Mutating a minibinder against a cyanobacterial sulfotransferase

The binder covered a largely hydrophobic surface of a sulfotransferase from Cyanobacteriota, formed by an N-terminal helix, a phenylalanine-rich loop and an arginine-bearing helix. The binder, 80 residues long, met it mainly through two helices. All structures and binding outcomes here were computed by a prediction model, not measured.

Target sequence: MPSTHYSSWFASQLQALMNRSQPNVPTMSQPSHRFVLFGTEFSGGRMVVDLLRRVADNRDRPLPATWTIASLLARRHFFPLWHIQHHGAICADYLFGFKLSAVDLITTHHMSEPHRFMTLLYDRGYKVIHLQRRDLMRHAIAILKAQQPTSRHIDPQALIATLKQLDEQRIAEAAIVAQVPHLTVTYETDLIDPNVYAHTAQQLCQFLALKQRQRAHYPMKLVHQRISDLVANYDEVYATLKRSDYAYVLSEASAKLVI

Starting binder sequence: MSSKIRIEKEGDIVRIYLPKNVSERKRRRYKEAVRALREMGVDARLVEDGENISIEIDIARSRRKKSIYDYKELLFLLEQ

Predicted complex (target, then binder):
Amino acid sequence: MPSTHYSSWFASQLQALMNRSQPNVPTMSQPSHRFVLFGTEFSGGRMVVDLLRRVADNRDRPLPATWTIASLLARRHFFPLWHIQHHGAICADYLFGFKLSAVDLITTHHMSEPHRFMTLLYDRGYKVIHLQRRDLMRHAIAILKAQQPTSRHIDPQALIATLKQLDEQRIAEAAIVAQVPHLTVTYETDLIDPNVYAHTAQQLCQFLALKQRQRAHYPMKLVHQRISDLVANYDEVYATLKRSDYAYVLSEASAKLVI
Amino acid sequence: MSSKIRIEKEGDIVRIYLPKNVSERKRRRYKEAVRALREMGVDARLVEDGENISIEIDIARSRRKKSIYDYKELLFLLEQ
């Protein structure tokens, strides 16, 4: 395989040549605090955004009520880093974040070395938050329900296909972030556990170099539902999964008991 | 090696030599990259001269424009 060391050296040489040839050419102004939420959809990204809106200090004020983040690479761009930087410059907010997935890099942008793109982001001052969801069964169900929101019926073969895709994305995500500093936020242990939620808020603010205005209080409406309550054809799904390579997700998806 | 990217400076011209034996899709990517650079005010063109294909950047003409581009991204994309 060609060595990526040549690419980094050549990039530095070209950038130095162009910088010396254009003295005092300003770069686009960027927000002082930049981050990416990297992961698959339905891995807790909205919960992180809501948490930051409630607790993060933004120059002695809370973030605006309308503050949010978007998926910037869901469509193909010729220069995806340029596109991201352009959005940062236009927003002119003190904190700029966006959502990113392995599918965006590998499938949508046809990157054969997506980990190098993550390094480019990091080198541009983007802090990387890796969102993880360990309960594959509930994760796959959330994805499928979003595709058919009025149906409580889950096609068992679609579920198996979705589980396979999530497994592949887990592997790709780990490889993509392996060479950059990042914070891993796990949905089950960090976002929906009332005993850990306040600690997660402190970790996020520290990682993003933001002061924390107030303690994070666990939202009262988060409910752990049984999968049999979410899926109208649960017996069919269970039987099909039991006979598949994904029987193991049934034990991982056990409902928590309330004591 | 034939897949290596190399950079040369000849006066006010920087040349980025690119692999020539590539797919038509990659050749279109070279052209699209040059077009995007030109839209950003970089005086760039795609040059093919028998043995080589390169992106030529005229530093002198580019210096008269207030343009900024991350050339690290350019090289990354040309290698994908």
């Amino acid at each position: 395989m060609p060595s990526t060391h040549y690419s980094s050296w050549f990039a530095s040489q070209l950038q130095a040549l162009m910088n010396r040839s254009q003295p005092n050419v300003p770069t686009m102004s960027q927000p002082s605090h930049r981050f990416v939420l990297f992961g698959t959809e339905f891995s807790g990204g909205r919960m992180v955004v809501d948490l930051l809106r409630r607790v993060a200090d933004n120059r002695d004020r809370p973030l605006p009520a309308t503050w949010t983040i978007a998926s910037l690479l869901a469509r193909r761009h010729f220069f995806p880093l340029w596109h991201i930087q352009h959005h940062g410059a236009i927003c002119a907010d003190y904190l700029f974040g966006f959502k990113l997935s392995a599918v965006d890099l590998i499938t949508t942008h046809h990157m054969s070395e997506p980990h190098r793109f993550m390094t480019l982001l990091y080198d541009r001052g983007y802090k990387v938050i890796h969102l993880q969801r360990r309960d594959l069964m509930r994760h796959a169900i959330a994805i499928l329900k979003a595709q058919q929101p009025t149906s409580r019926h889950i096609d068992p073969q679609a579920l198996i296909a979705t589980l396979k895709q999530l497994d592949e994305q887990r592997i790709a995500e780990a490889a993509i972030v392996a060479q950059v500093p990042h914070l891993t936020v796990t949905y089950e242990t960090d976002l929906i556990d009332p005993n850990v939620y306040a600690h997660t808020a402190q970790q996020l603010c520290q990682f993003l170099a933001l002061k924390q205005r107030q303690r994070a209080h666990y939202p009262m409406k988060l409910v752990h539902q049984r999968i049999s309550d979410l899926v109208a054809n649960y017996d069919e799904v269970y039987a099909t999964l039991k006979r598949s390579d994904y029987a193991y997700v049934l034990s991982e998806a056990s409902a928590k008991l309330v004591i | 090696m034939s897949s290596k990217i190399r950079i040369e400076k000849e006066g006010d011209i920087v040349r980025i030599y690119l692999p020539k034996n590539v797919s038509e899709r990659k050749r279109r990517r070279y052209k699209e990259a040059v077009r995007a650079l030109r839209e950003m005010g970089v005086d760039a063109r795609l040059v093919e001269d028998g043995e080589n294909i390169s992106i030529e950047i005229d530093i002198a003409r580019s210096r008269r424009k207030k343009s900024i581009y991350d050339y690290k991204e350019l090289l990354f994309l040309l290698e994908q």

Each variant was made from the best design so far and compared with it. Mutated positions are always the binder's.

1. In simulations of the complex, a variant with L to V at position 18, Y to E at 69 and E to D at 73 bound far less favorably than the starting design. No reliable pose emerged. Binder Y69 had packed on target F79 and W82, while E73 had hydrogen-bonded to the backbone of target L81 and W82, which a shorter aspartate may not reach.

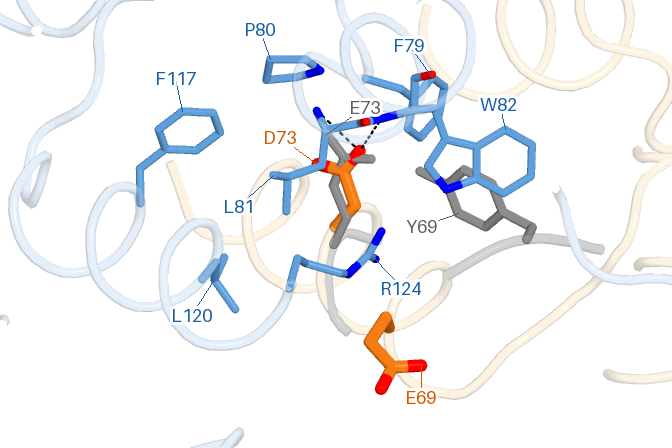
Positions 73 (E to D) and 69 (Y to E) near target F79, L81 and W82, with old side chains gray, new ones orange and target residues blue. Each close-up shows one of several predicted models, with close polar atoms joined by dashes; some don't hold up in repeat predictions, and the text doesn't count them.

2. I to V at position 5, D to E at 70 and E to D at 73: a much worse predicted binder. Its placement was uncertain. Originally, binder I5 had touched target F10 and D70 had formed a salt bridge with target R124. Shortening E73 again was a possible cause.

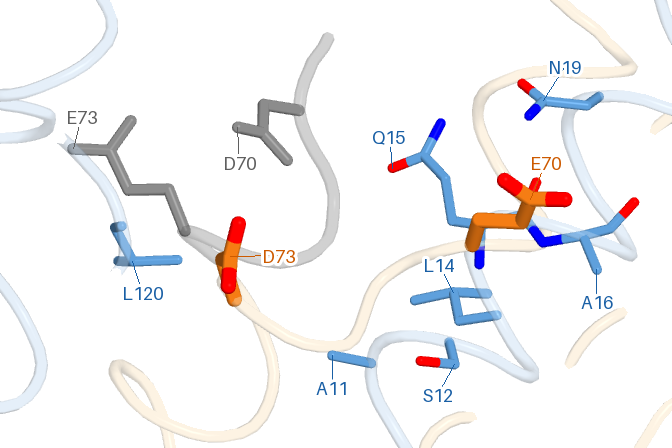
Positions 73 (E to D) and 70 (D to E), overlaid on the earlier pose, with target A11, L14 and Q15.

3. Mutating S to L at position 67, Y to S at 69 and Q to A at 80 greatly weakened the predicted interaction. The model could not place this variant reliably. Serine lacked the ring that had rested on target F79 and W82, and alanine lacked the amide with which binder Q80 could hydrogen-bond to target S112 and E113.

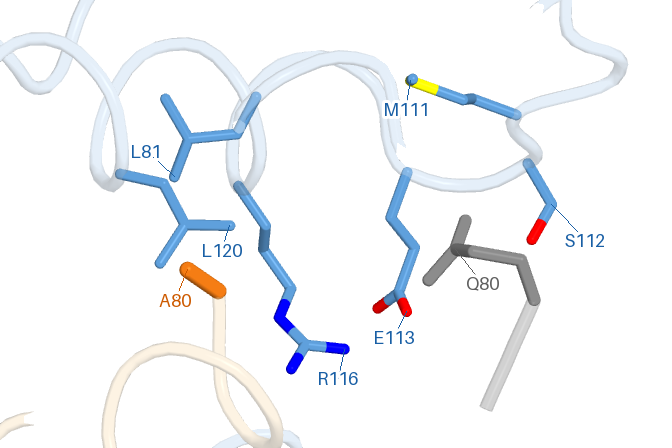
Position 80 (Q to A), overlaid on the earlier pose, with target S112 and E113.

4. With I to V at position 5, I to L at 16 and E to S at 73, the modelled complex was far less favorable. No dependable arrangement was found. The isoleucines had packed on target F10 and L14, and their replacements were conservative, so suspicion fell on losing the glutamate's reach and charge.

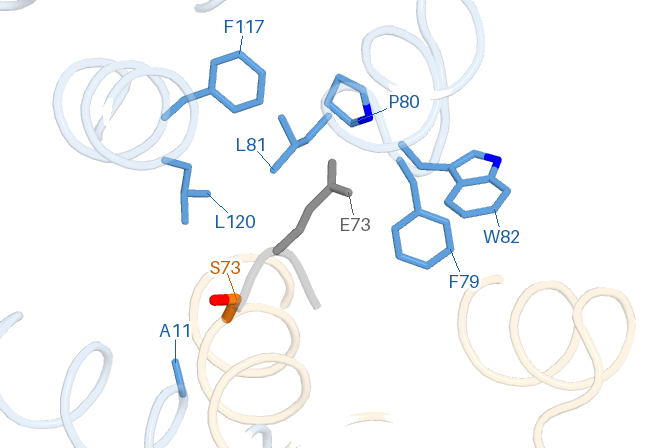
Position 73 (E to S), overlaid on the earlier pose, with target F79, L81 and W82.

5. Y to E at position 69, D to E at 70 and K to E at 72: a better predicted binder. The pose shifted. Binder E72 formed a salt bridge with target R124 and packed on L14 and L120, where the lysine had touched A11. Position 69 left target F79 and W82 for T27 and R124, while position 70 left R124 to hydrogen-bond with W82. An acid probably suited the arginine's neighborhood better than lysine, although no mutation was tested alone. All three were carried forward, including two that had appeared in variants 1 and 2 alongside D73.

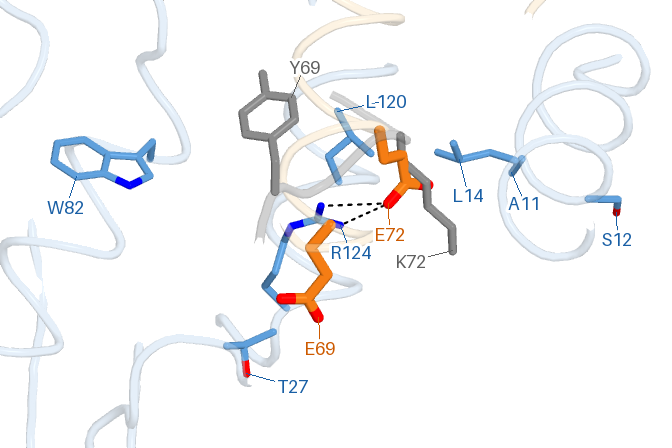
Positions 72 (K to E) and 69 (Y to E) with target L14, T27, L120 and R124.

6. Changing A to M at position 36, E to V at 72 and E to Y at 79 sharply weakened the computed interaction. The pose became unreliable. The mutations removed the acids paired with target R124 and R116, and methionine may have crowded target F78 and F79, where alanine had fitted.

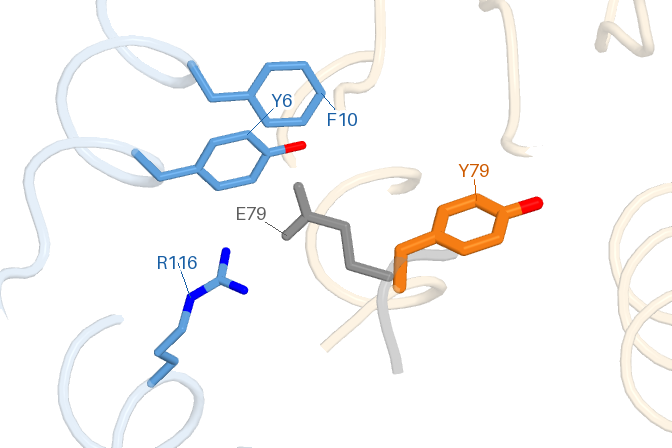
Position 79 (E to Y), overlaid on the earlier pose, with target Y6, F10 and R116.

7. A variant with A to M at position 36, L to P at 37 and F to I at 76 was predicted to bind far less favorably than the best design so far. It had no convincing placement. Proline probably disturbed the helix facing target F79, and isoleucine may not have filled the space that binder F76 occupied among target M111, R116, F117 and L120.

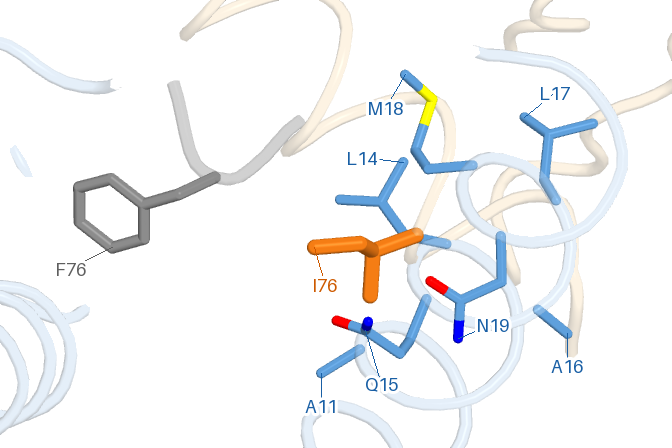
Position 76 (F to I), overlaid on the earlier pose, with target L14, L17 and M18.

8. A to Q at position 33, I to F at 68 and E to Q at 72: essentially no change in predicted binding. Binder Q33 hydrogen-bonded to the backbone of target F78, F68 added contact with target Q15, and Q72 replaced the salt bridge to target R124 with a hydrogen bond. Lost packing by binder L74, L75 and L77 may have offset any gains. The mutations were not kept.

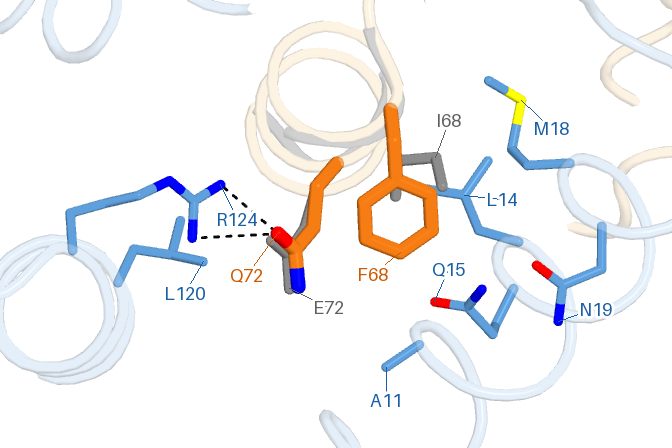
Positions 68 (I to F) and 72 (E to Q) with target L14, Q15, M18 and R124.

9. Together, E to L at position 32, R to M at 64 and E to S at 69 greatly weakened the modelled interaction. The binder shifted. Position 32 lost its salt bridge with target R76 and its packing on F78, and position 69 lost hold of target T27 and R124. Binder M64 only grazed target M18, apparently too little to compensate.

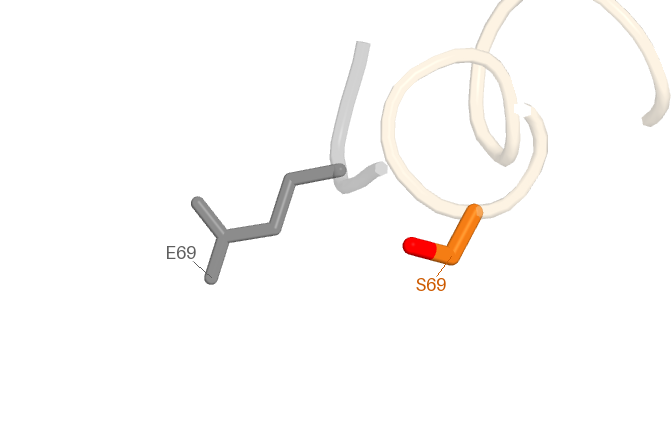
Position 69 (E to S), with the old binder overlaid on the new pose and no target residue near enough to draw.

10. In simulations, R to F at position 29, E to I at 32 and E to S at 69 made binding far less favorable. Binder R29 had lain near the like-charged target R76, but had also packed on F78 and hydrogen-bonded to the H110 backbone, and phenylalanine did neither. Binder I32 still touched target F78 but could not form the salt bridge, and S69 scarcely reached target R124. As in variant 9, losing the grip on both arginines was a plausible cause.

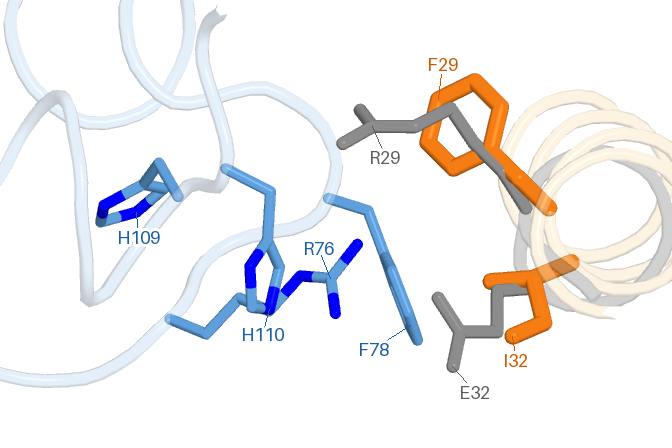
Positions 29 (R to F) and 32 (E to I) with target R76, F78 and H110.

11. A to V at position 36, L to V at 37 and E to D at 73: a much poorer predicted binder. Its position could not be established. Valine is less suited to helices than the residues that had packed on target F78 and F79, and aspartate again shortened the side chain that had reached the target backbone.

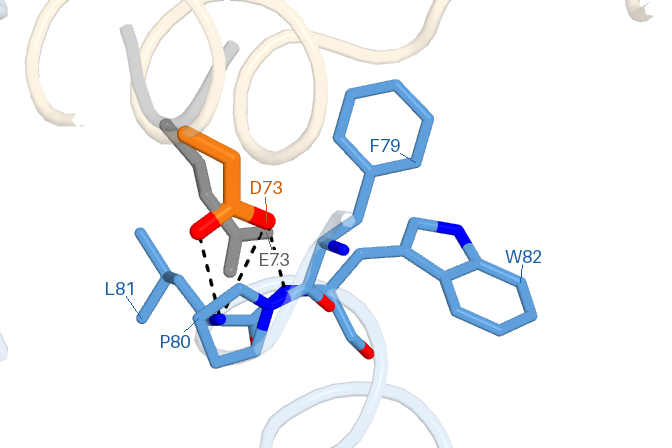
Position 73 (E to D) with target F79, P80, L81 and W82.

12. Mutating V to I at position 14, E to F at 70 and E to S at 79 strengthened the predicted interaction. Binder I14 reached target M18, whereas valine had made no lasting contact. F70 gave up a hydrogen bond to target W82 but packed on both F79 and W82, plausibly a better match for these aromatic rings. S79 lost contact with target Y6 and F10 and traded a salt bridge with R116 for a hydrogen bond, but removed a charge close to the acidic target E113. The three were carried forward, their separate contributions unknown.

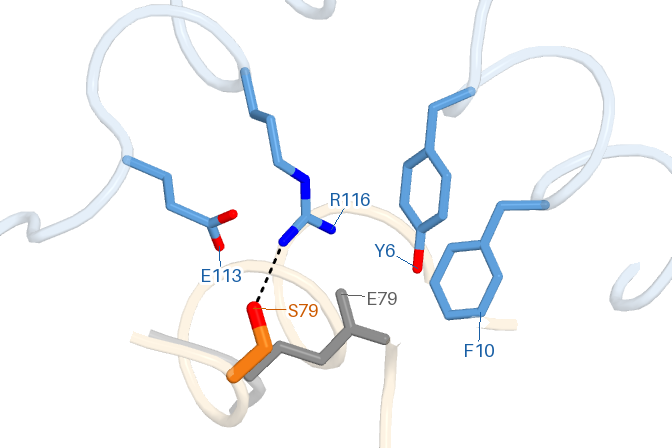
Position 79 (E to S) with target Y6, F10, E113 and R116.

13. The variant with E to W at position 32, E to Q at 73 and L to K at 75 bound far less favorably in simulations. No trustworthy pose resulted. Tryptophan removed the acid facing target R76, glutamine kept the length of binder E73 but not its charge, and lysine put a charge where leucine had packed on the hydrophobic target F10 and L14.

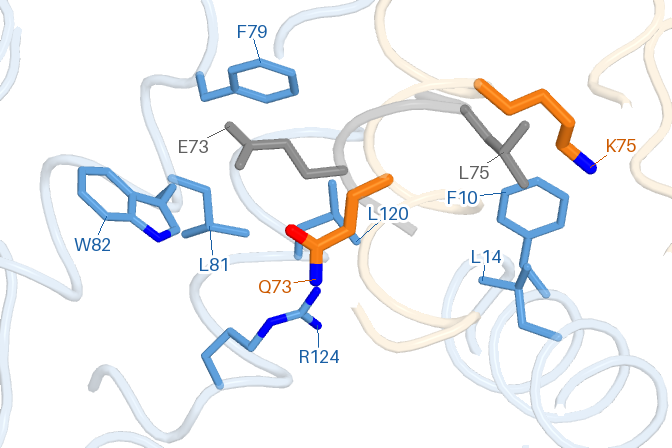
Positions 73 (E to Q) and 75 (L to K), overlaid on the earlier pose, with target F10, L14, L81 and W82.

14. M to F at position 40, F to D at 70 and E to A at 72: a far worse predicted binder. The model was unsure where it sat. Binder M40 and F70 had both packed on target F79 and W82, and alanine could not pair with target R124. Aspartate had served at 70 in the starting design, but there it had been the partner of R124, in a different pose.

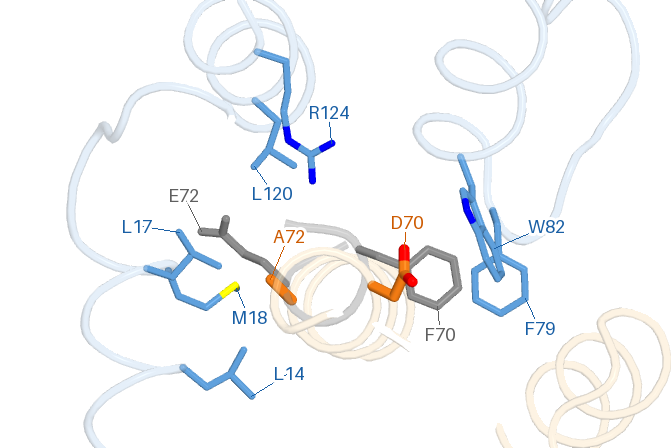
Positions 72 (E to A) and 70 (F to D) with target F79, W82, L120 and R124.

15. Changing K to I at position 9, L to M at 37 and Y to M at 71 greatly weakened the computed interaction. The pose moved. Binder I9 spread over target F10, Q13, L14 and L17, and M37 still touched target F79. However, binder positions 9, 14, 68 and 71 all lost contact with target M18, which may have outweighed the new packing.

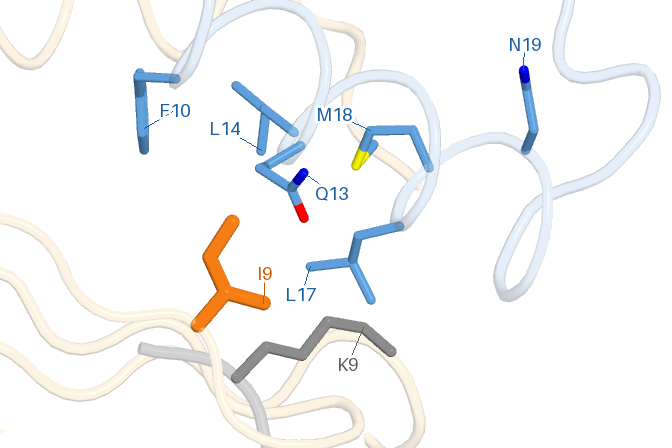
Position 9 (K to I) with target F10, Q13, L14, L17 and M18.

The best design overall was variant 12, which had a confidently modelled interface and was predicted to bind far better than the start. It carried I14, E69, F70, E72 and S79.

Final binder sequence: MSSKIRIEKEGDIIRIYLPKNVSERKRRRYKEAVRALREMGVDARLVEDGENISIEIDIARSRRKKSIEFYEELLFLLSQ

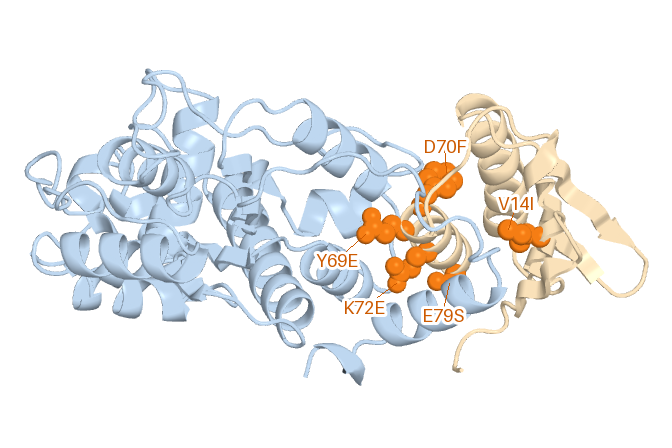
The final complex, with the target pale blue, the binder pale orange and side chains that differ from the start as orange spheres.

The predictions favored a hydrophobic core edged with polar partners, although mutations always came in groups and single-position preferences remain inferences. Target F78, F79 and W82 were best covered by a small A36 and the larger L37, M40 and F70 of the binder. Target F10, L14 and M18 suited the hydrophobic binder residues I14, I68, Y71 and L75, while binder F76 sat against target M111, F117 and L120.

Among polar positions, the models favored glutamate at 73 for the backbone of target L81 and W82, glutamate at 32 for target R76, glutamate at 69 with glutamate or possibly glutamine at 72 for target R124, and serine at 79 and glutamine at 80 for target R116, S112 and E113. They disfavored variants that replaced E73, enlarged A36, put serine at 69 or proline at 37, made 32 or 72 hydrophobic, placed a charge at 75, or pulled the binder away from target M18.